A tryptophan on a helix lay at the heart of the site, between a stretch of strands and a proline-rich loop. The target was a phosphoribosyltransferase from Thauera, and its partner a helical minibinder of 91 residues. All structures and binding effects here were predicted, not measured, and could be mistaken.

Target: MKLRKTLISIPAQGAWLEGLLCHAPNVRGLVLRLHSTGHPALDGPESALEGELHRHGFATVTLDLLTRQEVHRDPDAAYNIPRLSERIQSAVEWIAHQPPIGALRLGLVAQDTGCAAAVRAVVRDPERFTALVFLNGRPDLAGAEPLRALRCPVRFIVTPRSPDSAILEKAYALLKGPRHWLALPDGADEREDERLQARAACAWLAQHLGTTESAALE

Starting binder: GLSEEGVEELAKNMIFFIQYYVDEYDDEDSEEAFEEFKEDLAKFLKEKAGEFDDEEEFEKEFIKFLKEEFGDDFFDEEEVKKYLKYLLKKL

Here is the predicted structure of the unmutated complex.
Amino acid sequence: MKLRKTLISIPAQGAWLEGLLCHAPNVRGLVLRLHSTGHPALDGPESALEGELHRHGFATVTLDLLTRQEVHRDPDAAYNIPRLSERIQSAVEWIAHQPPIGALRLGLVAQDTGCAAAVRAVVRDPERFTALVFLNGRPDLAGAEPLRALRCPVRFIVTPRSPDSAILEKAYALLKGPRHWLALPDGADEREDERLQARAACAWLAQHLGTTESAALE
Amino acid sequence: GLSEEGVEELAKNMIFFIQYYVDEYDDEDSEEAFEEFKEDLAKFLKEKAGEFDDEEEFEKEFIKFLKEEFGDDFFDEEEVKKYLKYLLKKL
Repeated sequence: MKLRKTLISIPAQGAWLEGLLCHAPNVRGLVLRLHSTGHPALDGPESALEGELHRHGFATVTLDLLTRQEVHRDPDAAYNIPRLSERIQSAVEWIAHQPPIGALRLGLVAQDTGCAAAVRAVVRDPERFTALVFLNGRPDLAGAEPLRALRCPVRFIVTPRSPDSAILEKAYALLKGPRHWLALPDGADEREDERLQARAACAWLAQHLGTTESAALE
Repeated sequence: GLSEEGVEELAKNMIFFIQYYVDEYDDEDSEEAFEEFKEDLAKFLKEKAGEFDDEEEFEKEFIKFLKEEFGDDFFDEEEVKKYLKYLLKKL
């Protein structure tokens, strides 16, 4: 798959968010990879997750939901869940305006407080999102009612060293839609941990965004 | 009109959006026109984006600019107008 990597600027509530679009013709779908750190690493080497998704025929948008300035001004910026959730909706609106990607099925990978924002955004627009993945994170911060209302298939990928595993279990227990809990083994090093997460995330997304549309051409 | 930040963001987004049409045409002439367009866009926006009062007139001038850069049938005019309206609302 010949990928083009393009830096993008997405208008959101009160900010312009920096992202990276990786796309090619004939992709299976689009995976929105969310960060909420204010320090997007858009100029670095391909992450294990990006590589795995691209190898399986997905386009990706990597997006930080906070600006560097916002994080600098407010150490609690990442906990403004309503704002982060609105920014996910703004990103989806921007995607819908882009001819090569606007009609693609959409998967979402989140971590940290972006998980809570993702729960709320998906509940507000359930038809837009096909599958979710949480890499540890704090989906509990979405609140009990949004978690109970979530119907989009979601996989919780939990590492053995996560300090929040008990909180994640409580959030998981509230879900009433399709769900899967995957506890990863401790890898030999951080690089293997990242590969294990990447494979687990990609497997869920491939399952739910479909693999069979090209098979109809046989 | 737009602020300096608004001009920069509009330029980035329009360059990204027009790239789709360049990729669909997939020839050397389109790629050369696209590189020239990026330079000409900076000049166009510097002259027009800071002084307009009427968004519809700015949109019309932008479409005219694109036709001069790429020819009349290179892009879907209504698709470009829709995206430009979306961006201006955000700026």

The binder's first and fourth helices both met that tryptophan, Trp94. Each trial mutated the template, meaning the best binder up to that point.

## Trial 1: F16H

The binder's Phe16, on helix 1, lay against target Thr6, Ile8, Leu21, Trp94 and Gln98. Modelling suggested that F16H enhanced recognition, and it entered the template. Histidine kept the Thr6 contact, and both it and binder Tyr20 hydrogen-bonded to Gln98, while binder Glu79 reached target Pro99. The smaller ring may have let its neighbours settle closer.

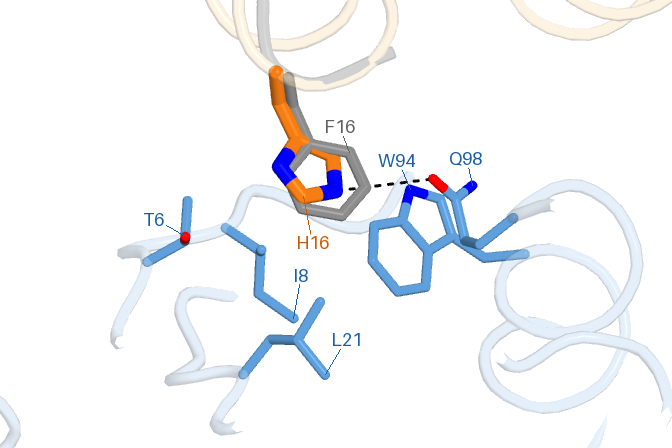
F16H amid target Thr6, Ile8, Leu21, Trp94 and Gln98, with the old side chain gray, the new orange and the target's residues blue. Throughout, dashed lines are the polar contacts of just the one model drawn; the text follows the consensus of the predictions, so the two can differ.

## Trial 2: E9K

Binder Glu9, on helix 1, hydrogen-bonded to target Ser9 and rested on target Trp16. The E9K variant was expected to bind more tightly than the template, and replaced it. Lysine stayed on Trp16 without the hydrogen bond, binder Lys12 met Ser9, and binder His16 lost its bond to target Gln98. The charge reversal plausibly suited strands that carried the target's Glu18.

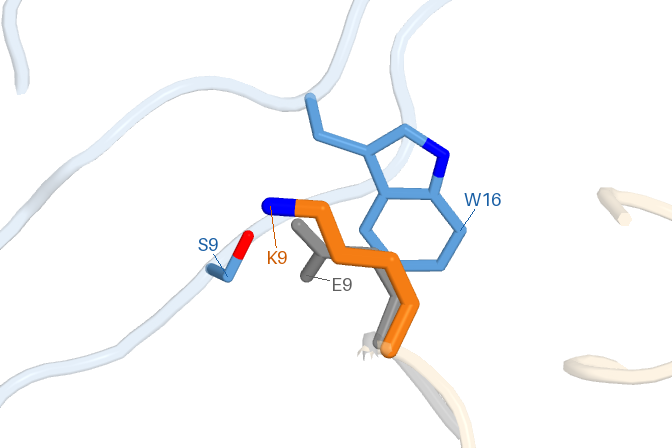
E9K beside target Ser9 and Trp16.

## Trial 3: K90M

On helix 4, binder Lys90 touched target Pro11 and formed a salt bridge with target Glu93. Predicted binding of the K90M variant was far weaker than the template's. Methionine preserved the Pro11 contact but could not pair with Glu93, which suggested that the charge mattered.

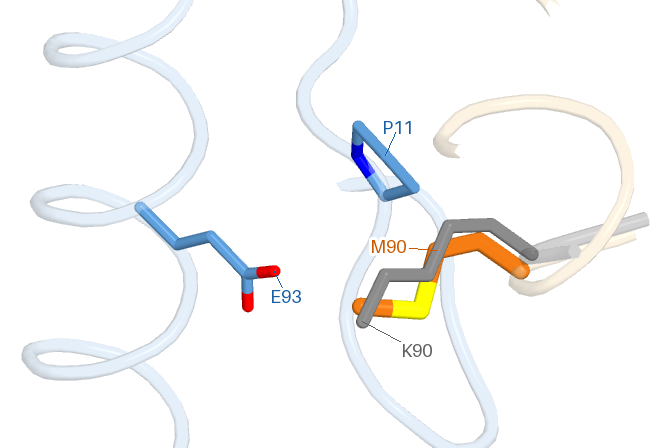
K90M beside target Pro11 and Glu93.

## Trial 4: Y20F

Binder Tyr20, on helix 1, contacted target His23, Gln98, Pro99 and Pro100, hydrogen-bonding to Gln98. The model indicated that Y20F hindered recognition. Phenylalanine lay against target Leu21, Gln98 and Pro100, but the hydrogen bond was gone, a likely cost of removing the hydroxyl.

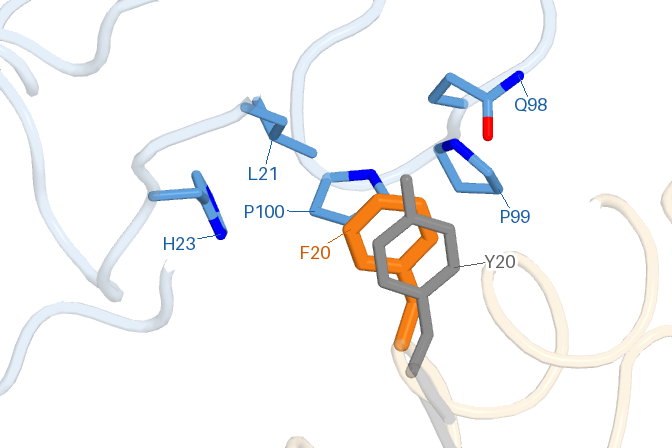
Y20F with target Leu21, His23, Gln98, Pro99 and Pro100.

## Trial 5: F17Y, Q19N, Y83R

Binder Phe17 and Gln19, on helix 1, touched target Pro99 and Arg4 respectively, while Tyr83, on helix 4, hydrogen-bonded to target Trp94 and leaned on His97. The triple variant was expected to bind far more weakly than the template. It could not be placed reliably on the target, so neither a contact nor a single mutation could be blamed.

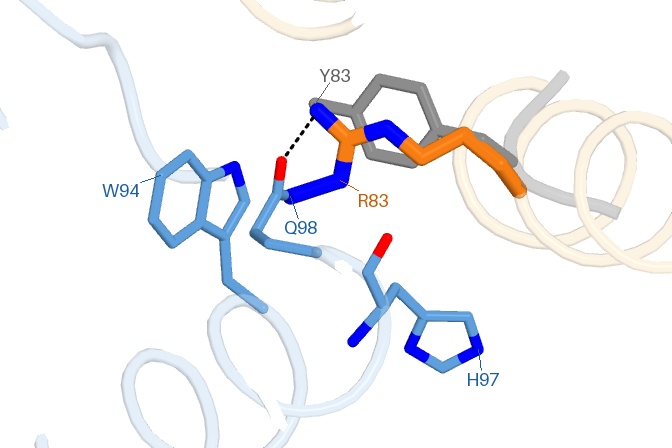
Y83R near target Trp94, His97 and Gln98.

## Trial 6: N13Q, Y83R, L87I

Binder Asn13, on helix 1, only grazed target Ser9, Trp16 and Trp94. On helix 4, Tyr83 engaged target Trp94 and His97, and Leu87 had no lasting partner. With all three mutated, computed binding fell far below the template's.

Gln13 hydrogen-bonded to Trp94 and the Ser9 backbone and rested on Trp16, while Ile87 remained unengaged. Arg83 kept His97 but lost the bond to Trp94. Suspicion fell on Y83R, shared with the previous trial, though it was not tested alone.

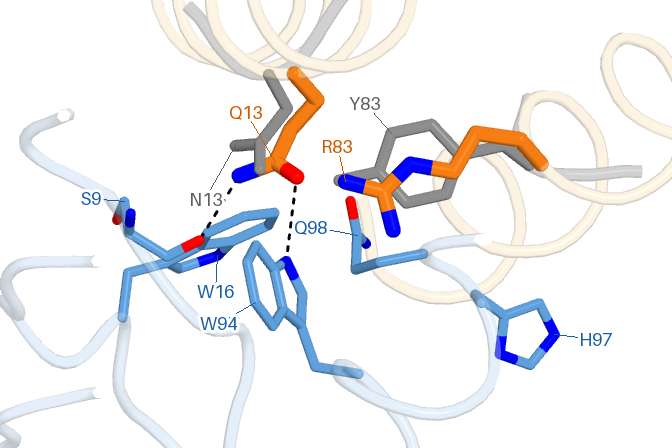
Y83R and N13Q with target Ser9, Trp16, Trp94, His97 and Gln98.

## Trial 7: E31D

Binder Glu31, on helix 2, made no persistent contact with the target. Modelling suggested that E31D left recognition essentially unchanged, and the template stood. Aspartate made none either, consistent with a conservative change outside the interface.

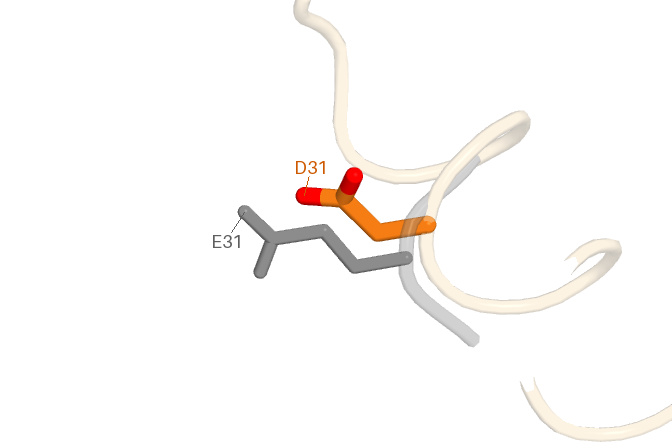
E31D, with no target residue near enough to be drawn.

## Trial 8: H16F, E79M, Y86I

Binder His16 touched target Thr6 and Trp94. On helix 4, Glu79 met target Pro99, and Tyr86 nestled among target Pro11, Glu93, Trp94 and His97. The variant was expected to bind much more weakly than the template. No dependable bound arrangement emerged. Undoing the first trial's gain and removing Tyr86's broad ring could both have contributed, but the effects were not separated.

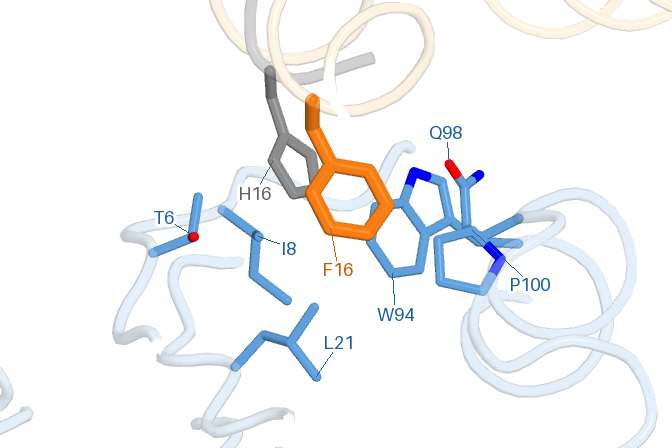
H16F amid target Thr6, Ile8, Leu21, Trp94, Gln98 and Pro100.

## Trial 9: K12M

Binder Lys12, on helix 1, lay along target Ile8 and Ser9. Predicted binding of the K12M variant was on par with that of the template, which was retained. Methionine made the same contacts, so a long, flexible chain apparently sufficed.

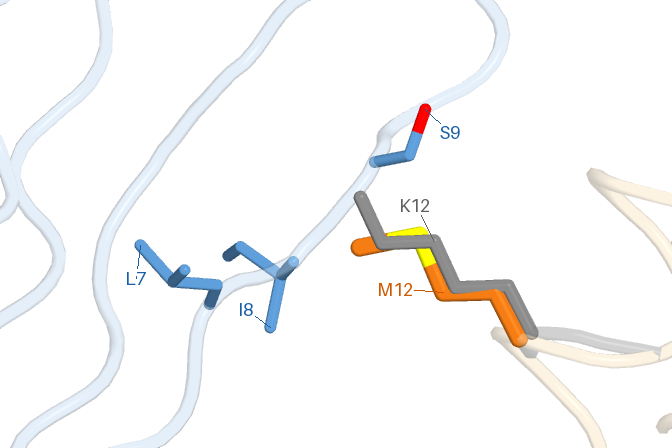
K12M beside target Leu7, Ile8 and Ser9.

## Trial 10: N13M

Binder Asn13 made only glancing contact with target Ser9, Trp16 and Trp94. In the model, N13M had little effect on recognition, and it was not kept. Methionine settled against Ser9 and Trp16 while binder Lys12 lost Ser9, perhaps an even exchange.

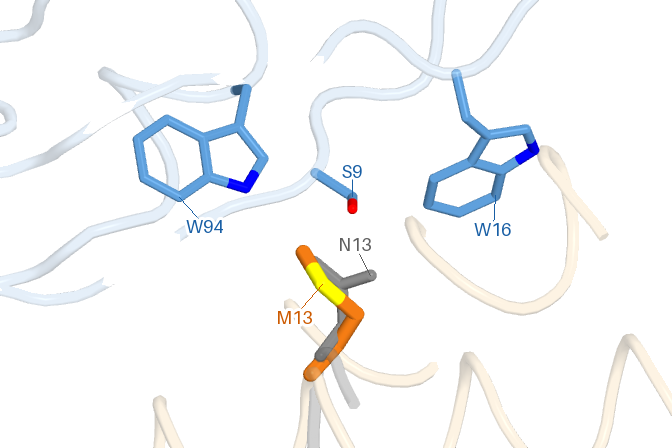
N13M with target Ser9, Trp16 and Trp94.

## Trial 11: N13D

The same lightly engaged binder asparagine became aspartate. The N13D variant was expected to bind far more weakly than the template. Aspartate merely brushed target Ser9 and Trp16, and binder Lys12 again lost Ser9. Since methionine had tolerated that loss, the likelier cause was a negative charge partly shielded from water without a partner.

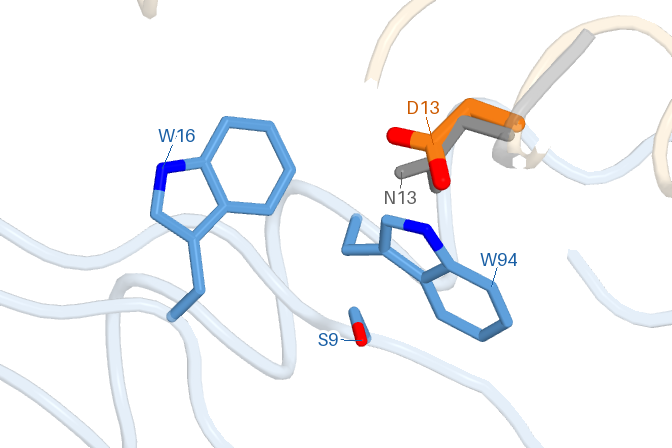
N13D with target Ser9, Trp16 and Trp94.

## Trial 12: H16Y

Binder His16 rested on target Thr6 and Trp94. Computed binding of the H16Y variant was far weaker than the template's. Tyrosine added contacts with target Leu21 and Gln98, but binder Tyr20 lost target His23 and its hydrogen bond to Gln98. Like the original phenylalanine, a larger ring here may have kept Tyr20 from seating well.

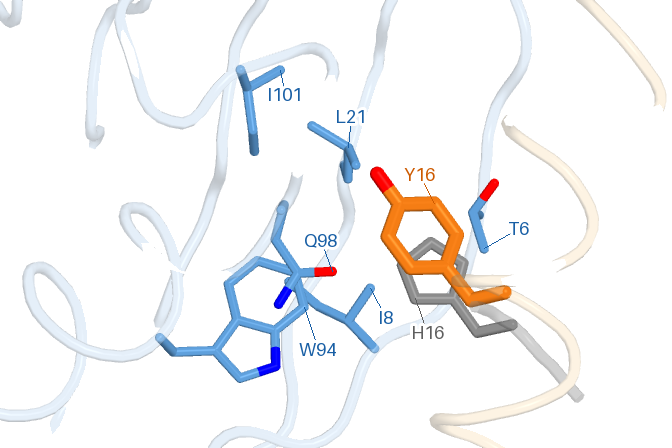
H16Y amid target Thr6, Ile8, Leu21, Trp94, Gln98 and Ile101.

## Trial 13: F17M, K82S, L91M

The binder's Phe17, Lys82 on helix 4 and terminal Leu91 touched target Pro99, His97 and Trp16 respectively. Modelling suggested that the three mutations together scarcely affected recognition, and the template stood. Both methionines preserved the old contacts, whereas serine hardly reached His97. New hydrogen bonds from binder Lys12, Asn13 and His16 may have offset that loss.

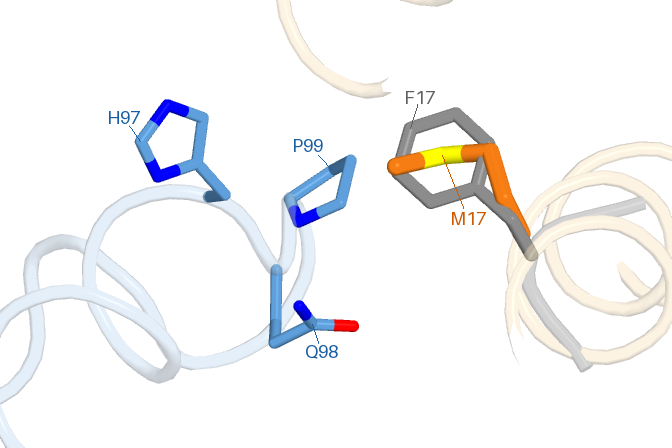
F17M near target His97, Gln98 and Pro99.

## Trial 14: Q19V, Y86F, L87F

Binder Gln19 touched target Arg4, binder Tyr86 sat among target Pro11, Glu93, Trp94 and His97, and its neighbour Leu87 had no stable target contact. The triple variant was expected to bind far more weakly than the template. Its placement was too uncertain for contacts to explain why. A lost hydroxyl, added bulk at position 87 and valine's poor fit to helices were all possible causes.

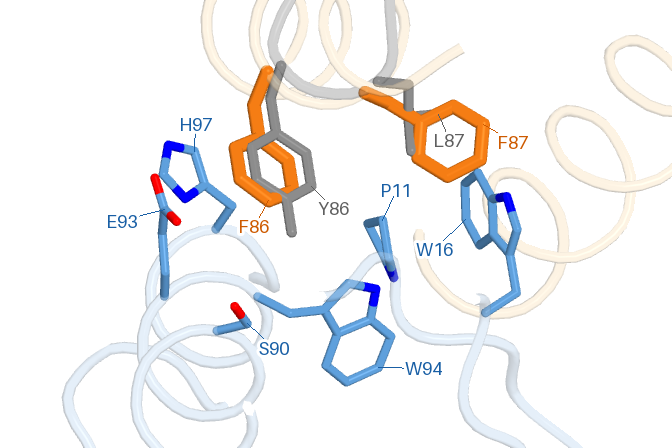
Y86F and L87F with target Pro11, Trp16, Ser90, Glu93, Trp94 and His97.

## Trial 15: H16L, Y20W, L91D

Binder His16 touched target Thr6 and Trp94, binder Tyr20 spanned target His23 and the loop from Gln98 to Pro100, and binder Leu91 rested on target Trp16. Predicted binding of the triple variant was stronger than the template's, and all three mutations were kept.

Leu16 lay against Trp94. Trp20 covered target Leu21 and the loop, retaining a hydrogen bond to Gln98. Asp91 only skimmed target Trp16, which binder Glu5 now contacted. A compact residue beside a broad hydrogen-bonding ring may have suited this surface, although no single mutation could be credited.

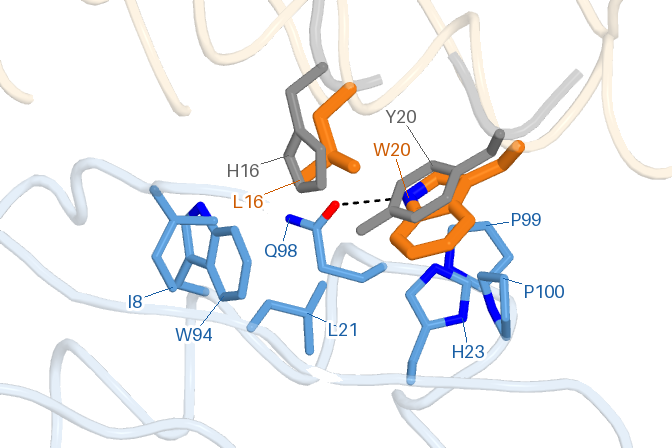
Y20W and H16L with target Ile8, Leu21, His23, Trp94, Gln98, Pro99 and Pro100.

## What the predictions favoured

The best design came from trial 15, carried E9K, F16L, Y20W and L91D relative to the start, and was predicted to bind far better than the starting binder, with a confidently modelled interface.

Final binder: GLSEEGVEKLAKNMILFIQWYVDEYDDEDSEEAFEEFKEDLAKFLKEKAGEFDDEEEFEKEFIKFLKEEFGDDFFDEEEVKKYLKYLLKKD

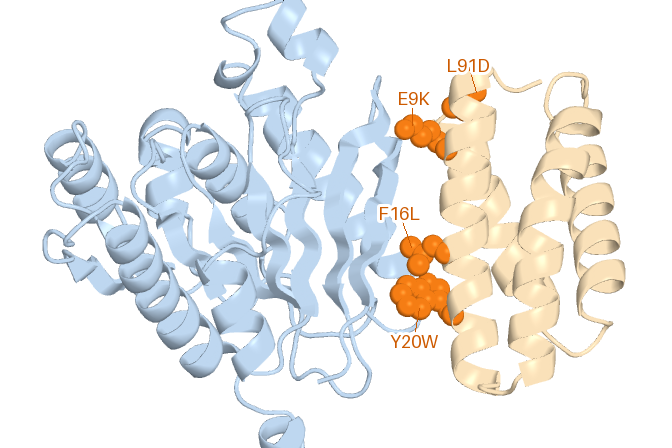
The final complex, with the target pale blue, the binder pale orange and side chains that differ from the start as orange spheres.

On binder helix 1, the predictions favoured lysine at position 9, which joined Lys12 in salt bridges to target Glu18 in the final complex. They preferred a neutral residue at 13, where asparagine finally hydrogen-bonded to target Trp94 and the Ser9 backbone, a modest side chain such as histidine or leucine at 16, and an aromatic hydrogen-bond donor at 20 for target Gln98. Binder Phe17 covered target Pro99, and binder Asp23 paired with target Arg4.

On helix 4, they favoured a positive charge at 90 opposite target Glu93, and tyrosines at 83 and 86 against target His97, though the tyrosines were changed only alongside other mutations. They disfavoured a neutral replacement for Lys90, an acid at 13, phenylalanine or tyrosine at 16, and a ring at 20 unable to hydrogen-bond.